A lysine projects from a helix on the target, a bis(5'-nucleosyl)-tetraphosphatase (symmetrical) from Clostridiaceae, with histidine, tyrosine and phenylalanine rings close by. It offers a partner both a charged tip and a long hydrocarbon stem. The starting design, a 64-residue minibinder with two helices, lays its first helix across this lysine and on toward the target's N-terminus.

Target sequence: MTDIEFLKSVVKNKLPERRYIHSLGVFETAINLAKIYNVCEKKAGIAAILHDYAKYLSKKEARHYIKKFHIKIDEVIDKQIDLAHGLIAAELVKREFKIVDIDILNSIKYHTIARVNMTDIEKIIYLADYIEPNREFPGVNKIRNVALYNLDKAMIMALDNSIKYVIEKGLLLHTNSILARNSLILSSDKS

Starting binder: GEQERLLRELQAKDDRFFALQAKGFAMFRELSAARRPISPELRAVYRQIDETGAQIKEIFDRLR

Co-folded model of the target and the binder:
């Protein structure tokens, strides 16, 4: 079991102050969502505080660790290496802190792009990253309100906004974000 | 050449850094469970972590 206060201290020393403040916001939001959806608060808190652990890396440093850790990346991630920071963070925290809990590791790994068949903790970390109190963008409060009672609907809203943002910025859009979004819609149609 | 040497040194420093972080975390957890303050030994590990991290950054600055 990891000590959350120790991990907060390590993250504070590793990330720029603004990213650390964001990580604390994600931590608080993830704990609150974990309570609502009956997900392990300790796992959610650890995943939240560590989700951006690789954000201090330059692109050159990120490519080094992708090669060192044998991280499989596709062409989209290769062209926009910033999309890999969750993949790299999962490998770093495993090695630096001996964190082997798959729920924690996958929540960190998939917090950037998402994936089909996300577990509730993975959804919580993705969503908390998107809606934490320091985030300011049009429509964020609507997503925060929906997150209080419908995790999957809030996820769809967050993925929709993220996809539109990527398109507006002229960046490459990873198909897993689309597949995750559509999978949630298809499963909600059955309810 | 120098780039290959830097990469080998980087691999060694990475491995050392990971080992030091894991060691420091284990020591911290043991002291915390015993309600003991941070020991001089743990402070030395923290210094080694900082030194190794700085060395890794310097190597990256010299890599192409």
């Amino acid at each position: 079991m990891t000590d959350i206060e120790f991990l907060k201290s390590v993250v504070k020393n590793k990330l720029p102050e603004r990213r650390y403040i964001h990580s604390l916001g994600v931590f608080e939001t993830a704990i609150n969502l974990a309570k609502i959806y009956n997900v392990c608060e300790k796992k959610a808190g650890i995943a939240a505080i560590l989700h951006d652990y690789a954000k201090y890396l330059s692109k050159k440093e990120a490519r080094h660790y992708i090669k060192k850790f044998h991280i499989k990346i596709d062409e989209v991630i290769d062209k926009q290496i910033d999309l890999a920071h969750g993949l790299i963070a999962a490998e770093l925290v495993k090695r630096e802190f001996k964190i082997v809990d798959i729920d924690i590791l996958n929540s960190i790994k998939y917090h950037t792009i998402a994936r089909v068949n996300m577990t509730d903790i993975e959804k919580i970390i993705y969503l908390a990253d998107y809606i934490e109190p320091n985030r300011e963008f049009p429509g964020v409060n609507k997503i925060r309100n929906v997150a209080l009672y419908n995790l999957d609907k809030a996820m769809i809203m967050a993925l929709d906004n993220s996809i539109k943002y990527v398109i507006e910025k002229g960046l490459l859009l990873h198909t897993n974000s689309i597949l995750a979004r559509n999978s949630l819609i298809l499963s909600s149609d059955k309810s | 050449g120098e780039q290959e040497r830097l990469l080998r040194e980087l691999q060694a420093k990475d491995d050392r850094f990971f080992a030091l972080q894991a060691k420091g975390f284990a020591m911290f957890r043991e002291l915390s469970a015993a309600r003991r303050p941070i020991s001089p030994e743990l402070r030395a590990v923290y210094r080694q972590i900082d030194e190794t991290g700085a060395q890794i950054k310097e190597i990256f600055d010299r890599l192409r």

Every structure and binding outcome described here comes from a computational prediction, and none has been measured. Each step makes one mutation in the parent, meaning the best design so far.

## Step 1: K57H

K57H, in the binder's second helix, is strongly disfavored by the calculation. The parent's lysine only grazes target E61, and with histidine the binder can no longer be placed reliably. A shorter, mostly neutral side chain may be a poorer neighbor for the glutamate, though such a faint contact hardly explains so large an effect. K57 stays.

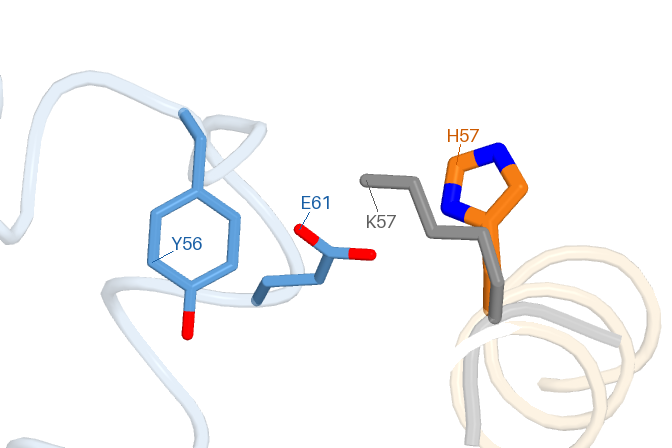
K57H near target Y56 and E61, with the old side chain in gray, the new one in orange and target residues in blue. Each close-up shows one of several predicted models, with close polar atoms joined by dashes; the description keeps to bonds found in a majority of the models.

## Step 2: L63Y

In the binder's C-terminal tail, L63Y is predicted to be tolerated, with no clear gain or loss. Both residues hydrogen-bond to target K60 through their backbone, which probably explains the indifference to the side chain. Elsewhere, binder Q11 loses its contacts with target K68. The mutation is not carried forward.

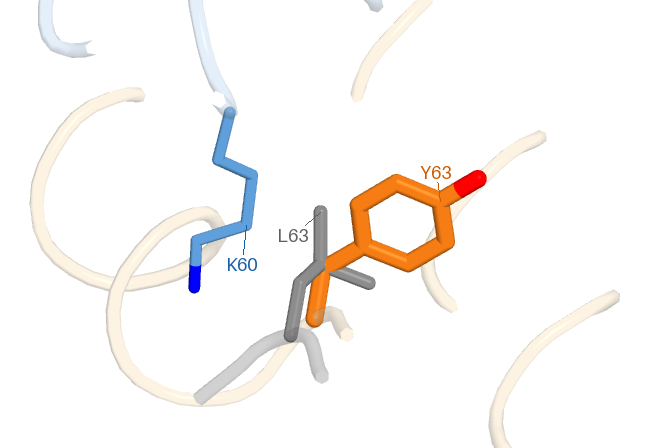
L63Y beside target K60.

## Step 3: D15W

With D15W in the first helix, predicted affinity falls sharply. The aspartate forms a salt bridge with target K68, the lysine among the rings, whereas the tryptophan variant has no dependable binding geometry. Lost charge pairing, added bulk or both could be responsible. The parent keeps D15.

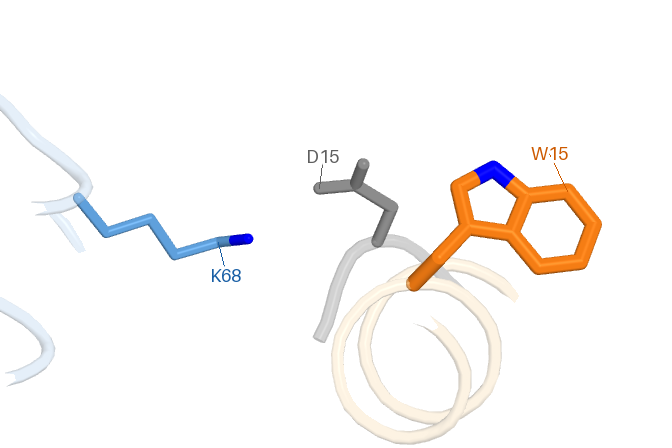
D15W beside target K68.

## Step 4: F18W

F18W, a turn further along the same helix, is predicted to be severely damaging. The phenylalanine nestles among target K68, F69, L92, R95 and E96, where hydrophobic side chains and the stems of charged ones can enclose a ring. Tryptophan leaves the binder's placement uncertain, suggesting that this space suits a single ring better than a fused pair. F18 is retained.

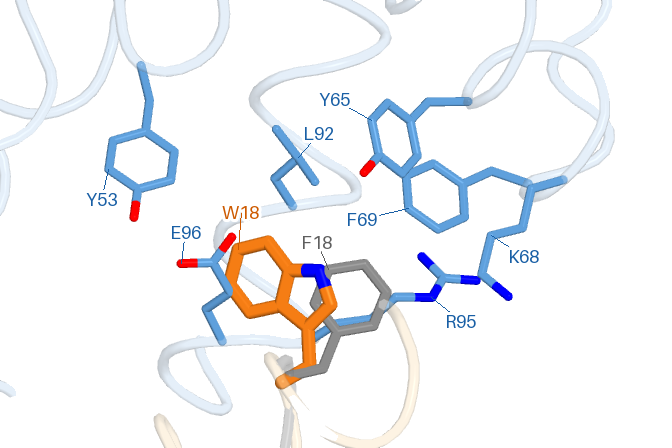
F18W overlaid on the parent's pose, among target Y53, Y65, K68, F69, L92, R95 and E96.

## Step 5: L10Y

L10Y, early in the first helix, brings a large drop in predicted affinity. Leucine rests against target H64, while the tyrosine variant yields no trustworthy complex. A longer, more rigid side chain with a polar tip may fit poorly against the histidine, and the leucine remains.

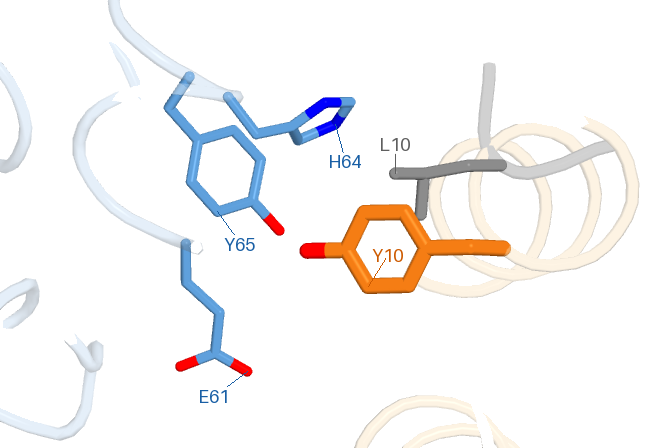
L10Y near target E61, H64 and Y65.

## Step 6: D14A

The first-helix mutation D14A is heavily disfavored by the calculation. Aspartate hydrogen-bonds to target H64 and Y65 and lies against Y65 and K68. Alanine's methyl group cannot accept those hydrogen bonds, a plausible reason why the variant has no well-defined position on the target. The parent is unchanged.

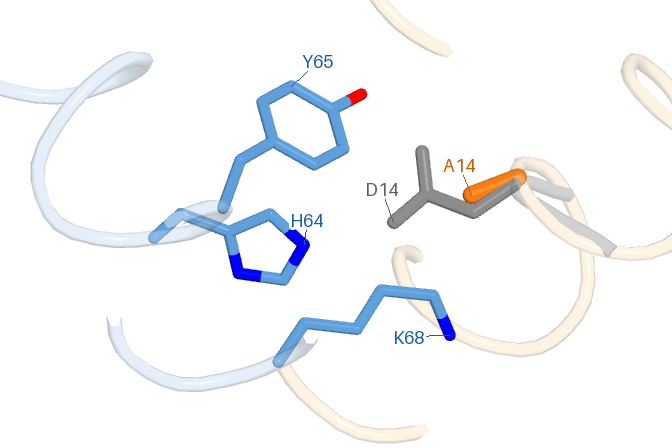
D14A superimposed on the parent's pose, with target H64, Y65 and K68.

## Step 7: Q21M

With Q21M, midway along the first helix, predicted affinity rises. Glutamine lies against target E96 and hydrogen-bonds to it. Methionine gives up that bond but still touches E96, and it also reaches target V10 and F97. Covering these hydrophobic residues with a flexible, nonpolar chain appears to be worth more than the polar interaction. The Q21M variant becomes the parent.

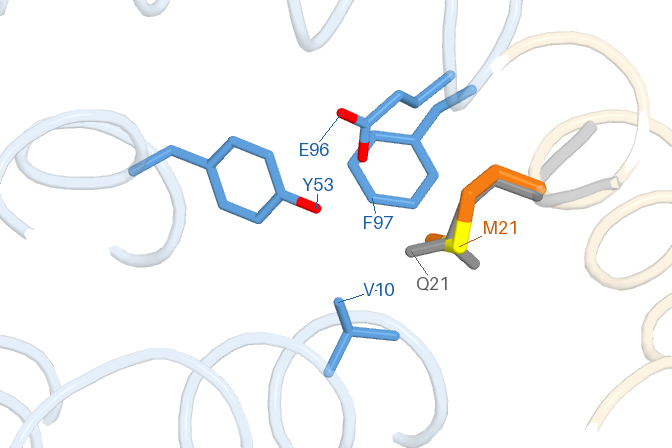
Q21M among target V10, Y53, E96 and F97.

## Step 8: F60N

Near the end of the second helix, F60N is predicted to be highly damaging. The binder's phenylalanine sits against target E61, H64 and Y65, while its backbone hydrogen-bonds to target K60. No reliable arrangement emerges with asparagine, which is probably too small and polar to cover the same surface. The phenylalanine stays.

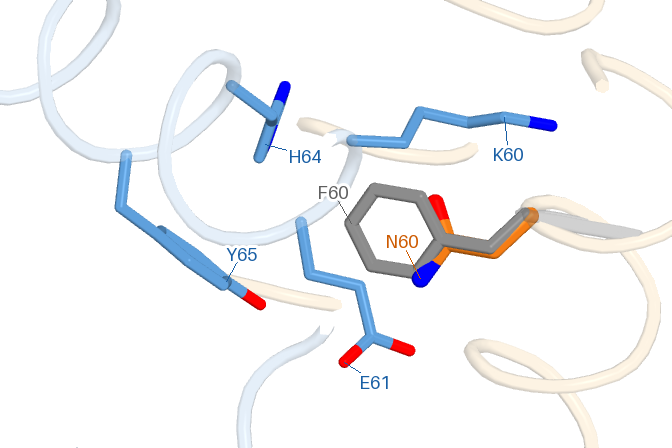
F60N laid onto the parent's pose, beside target K60, E61, H64 and Y65.

## Step 9: K57N

K57N, also in the second helix, lowers predicted affinity substantially. In the current parent, the lysine forms a salt bridge with target E61, which asparagine only brushes. Histidine and asparagine both lack lysine's reach and dependable positive charge, so the two results together suggest that those properties matter here. K57 is kept.

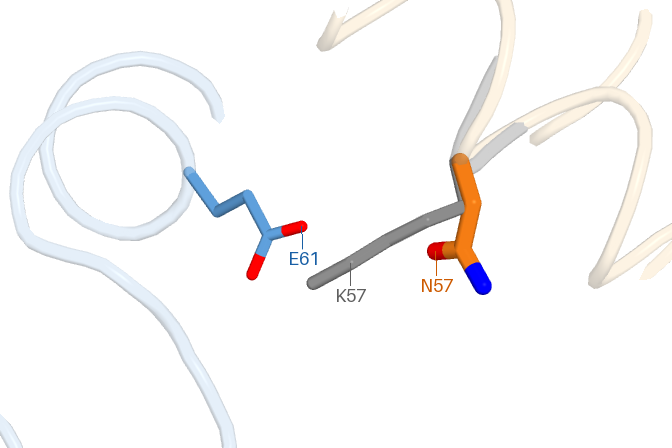
K57N beside target E61.

## Step 10: F28Y

F28Y, late in the first helix, is favored by the calculation. The parent's ring leans on target F6, and tyrosine preserves that contact while extending to target T2. The slightly longer side chain may cover this edge of the site more fully, although no hydrogen bond from its hydroxyl to the target is seen. F28Y joins Q21M in the parent.

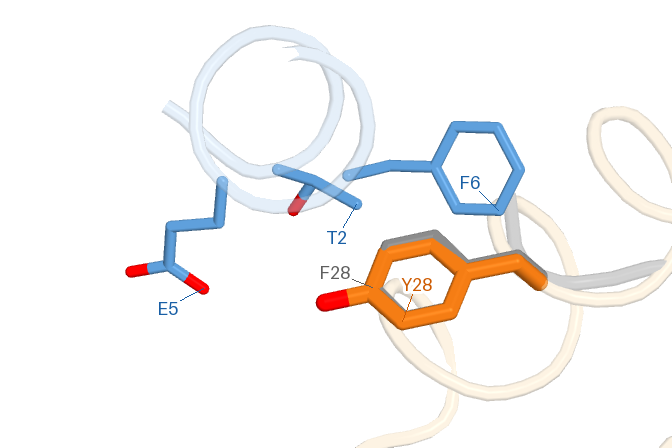
F28Y near target T2, E5 and F6.

## Step 11: M21Y

In the middle of the first helix, M21Y makes predicted affinity fall steeply. Tyrosine touches target V10, E96 and F97, just as methionine does, but other contacts shift. Binder F17 parts from target E96 and binder A22 no longer rests on target K98, while binder K57 gains packing against target E61. A rigid ring may displace its neighbors where methionine can bend to fit. M21 remains.

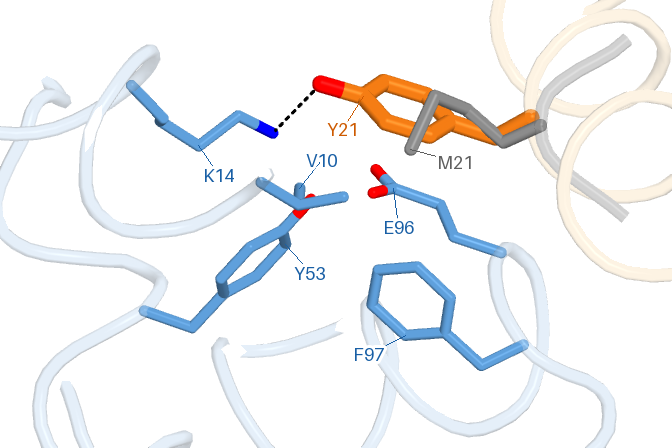
M21Y among target V10, K14, Y53, E96 and F97.

## Step 12: R29A

R29A, toward the far end of the first helix, is predicted to be very damaging. In this parent, arginine lies along target D3 and forms a salt bridge with it. Alanine has neither the length nor the charge to do the same, which may be why the modelled complex becomes uncertain. The arginine is retained.

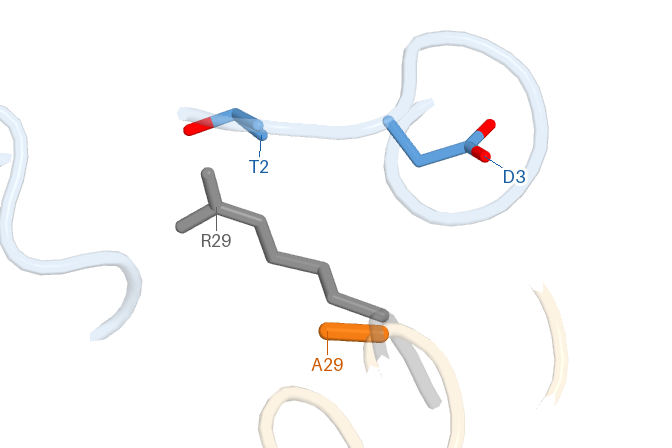
R29A near target T2 and D3.

## Step 13: Q11K

For Q11K, early in the first helix, the calculation is strongly unfavorable. Glutamine hydrogen-bonds to target K68, whereas the lysine variant cannot be positioned with confidence. Replacing a hydrogen-bond acceptor with a positive charge would be expected to repel the target's lysine. The mutation is set aside.

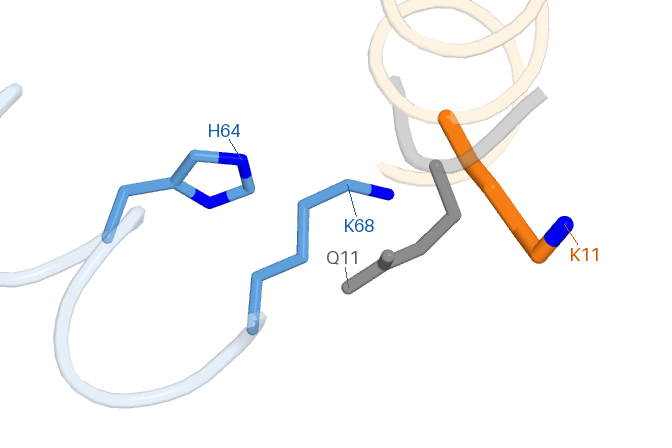
Q11K beside target H64 and K68.

## Step 14: F25V

Predicted affinity drops markedly with F25V in the first helix. The phenylalanine contacts target D3, F6 and F97, spanning aromatic residues from separate target helices. With valine, no convincing bound arrangement appears. Its short side chain probably leaves a gap, and its beta branching is also less suited to a helix. F25 stays.

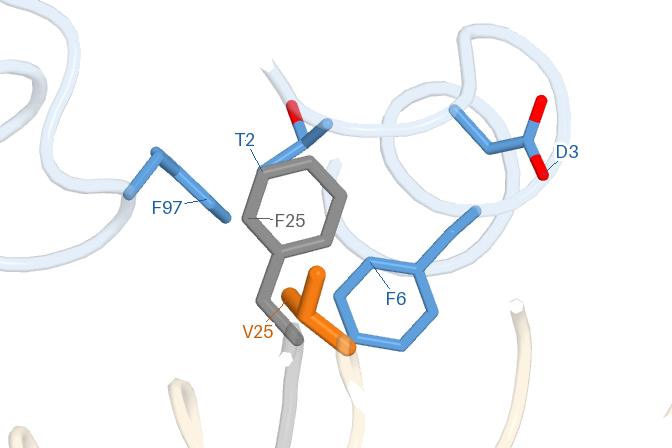
F25V among target T2, D3, F6 and F97.

## Step 15: F60H

F60H, in the second helix, is disfavored by a wide margin in the calculation. The parent's packing against target E61, H64 and Y65 gives way to an uncertain placement. Histidine is aromatic but, like asparagine, smaller and more polar than phenylalanine, so this surface seems to prefer a broad hydrophobic face. The parent keeps F60.

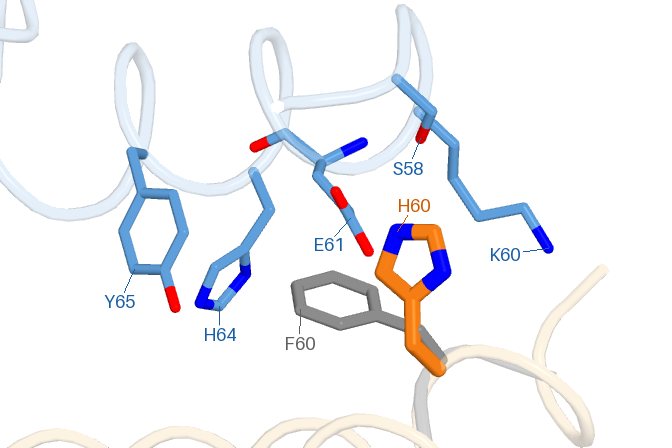
F60H overlaid on the parent's pose, with target S58, K60, E61, H64 and Y65.

## Step 16: F17K

The first-helix mutation F17K is predicted to do considerable damage. Phenylalanine rests against target E96, and a lysine might look like a natural partner for that glutamate. In the model, however, it ends up near the positive charge of target K14. Repulsion and lost ring packing are the likely costs, and F17 is kept.

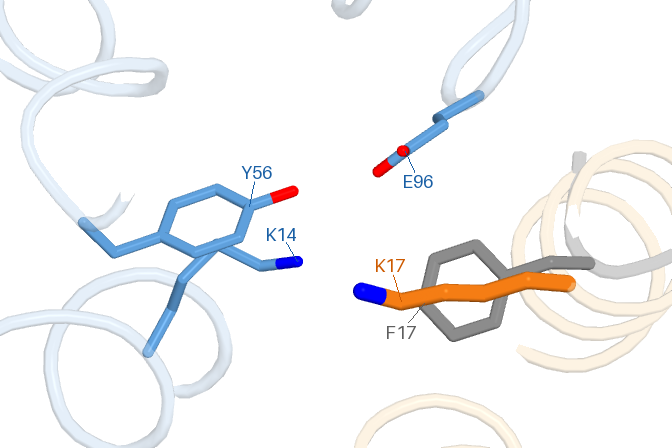
F17K near target K14, Y56 and E96.

## Step 17: D14I

With D14I in the first helix, predicted affinity falls far below the parent's. Isoleucine cannot reproduce aspartate's hydrogen bonds to target H64 and Y65, and the binding mode is left unresolved. Since small and larger nonpolar replacements both fare badly, the carboxylate is probably what counts. D14 remains.

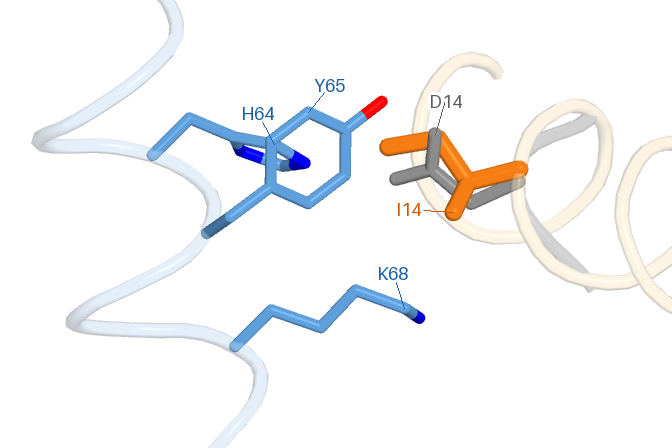
D14I superimposed on the parent's pose, with target H64, Y65 and K68.

## Step 18: Q11N

Q11N, a turn earlier in the same helix, is predicted to be advantageous. Asparagine hydrogen-bonds to target K68, as glutamine does, and adds a backbone hydrogen bond with that residue. Unlike lysine at this position, it preserves a neutral amide, and its shorter length may allow a closer fit. Q11N is carried forward.

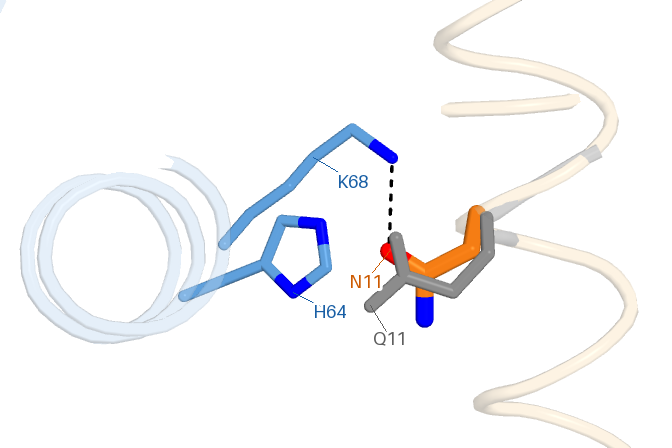
Q11N beside target H64 and K68.

## The resulting design

The best design of the series is Q11N/Q21M/F28Y. The calculation favors it strongly over the start and models its interface with confidence.

Final binder: GEQERLLRELNAKDDRFFALMAKGFAMYRELSAARRPISPELRAVYRQIDETGAQIKEIFDRLR

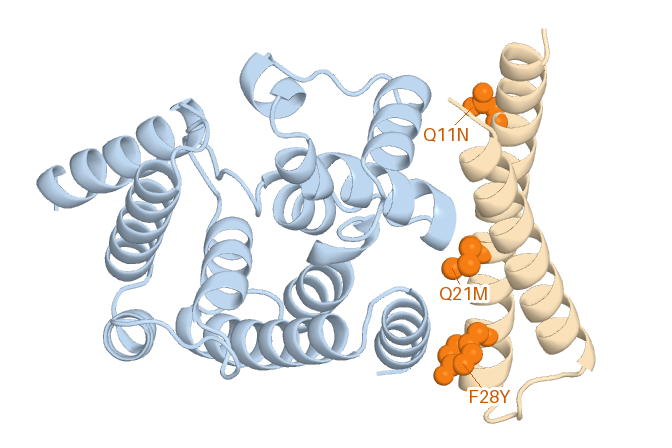
The final complex, with the target in pale blue, the binder in pale orange and the Q11N/Q21M/F28Y side chains as orange spheres.

## What this target wants

The predictions favor a first helix with a carefully sized hydrophobic face. Binder F18 sits by target F69 and L92, a flexible M21 reaches target V10 and F97, and F25 spans target F6 and F97. Binder F17 and the backbone of A22 engage target E96. Tyrosine is preferred to phenylalanine at binder position 28, where it joins binder Y46 on target F6, though its contact with target T2 is absent from the final model and the reason for the preference is uncertain.

Around target H64, Y65 and K68, the models favor specific polar partners from the binder: a short amide at 11 and aspartates at 14 and 15, flanked by nonpolar L10 and F60. Long, positive side chains are preferred at binder positions 29 and 57, near target D3 and E61 respectively, although the K57 contact comes and goes between models. Binder position 63 interacts through its backbone and accepts either leucine or tyrosine.

The predictions argue against bulkier rings at binder positions 10, 15, 18 and 21, smaller side chains at 25 and 60, and loss of charge at 14, 29 or 57. They also disfavor lysine at 11 or 17, where the target already presents a lysine of its own.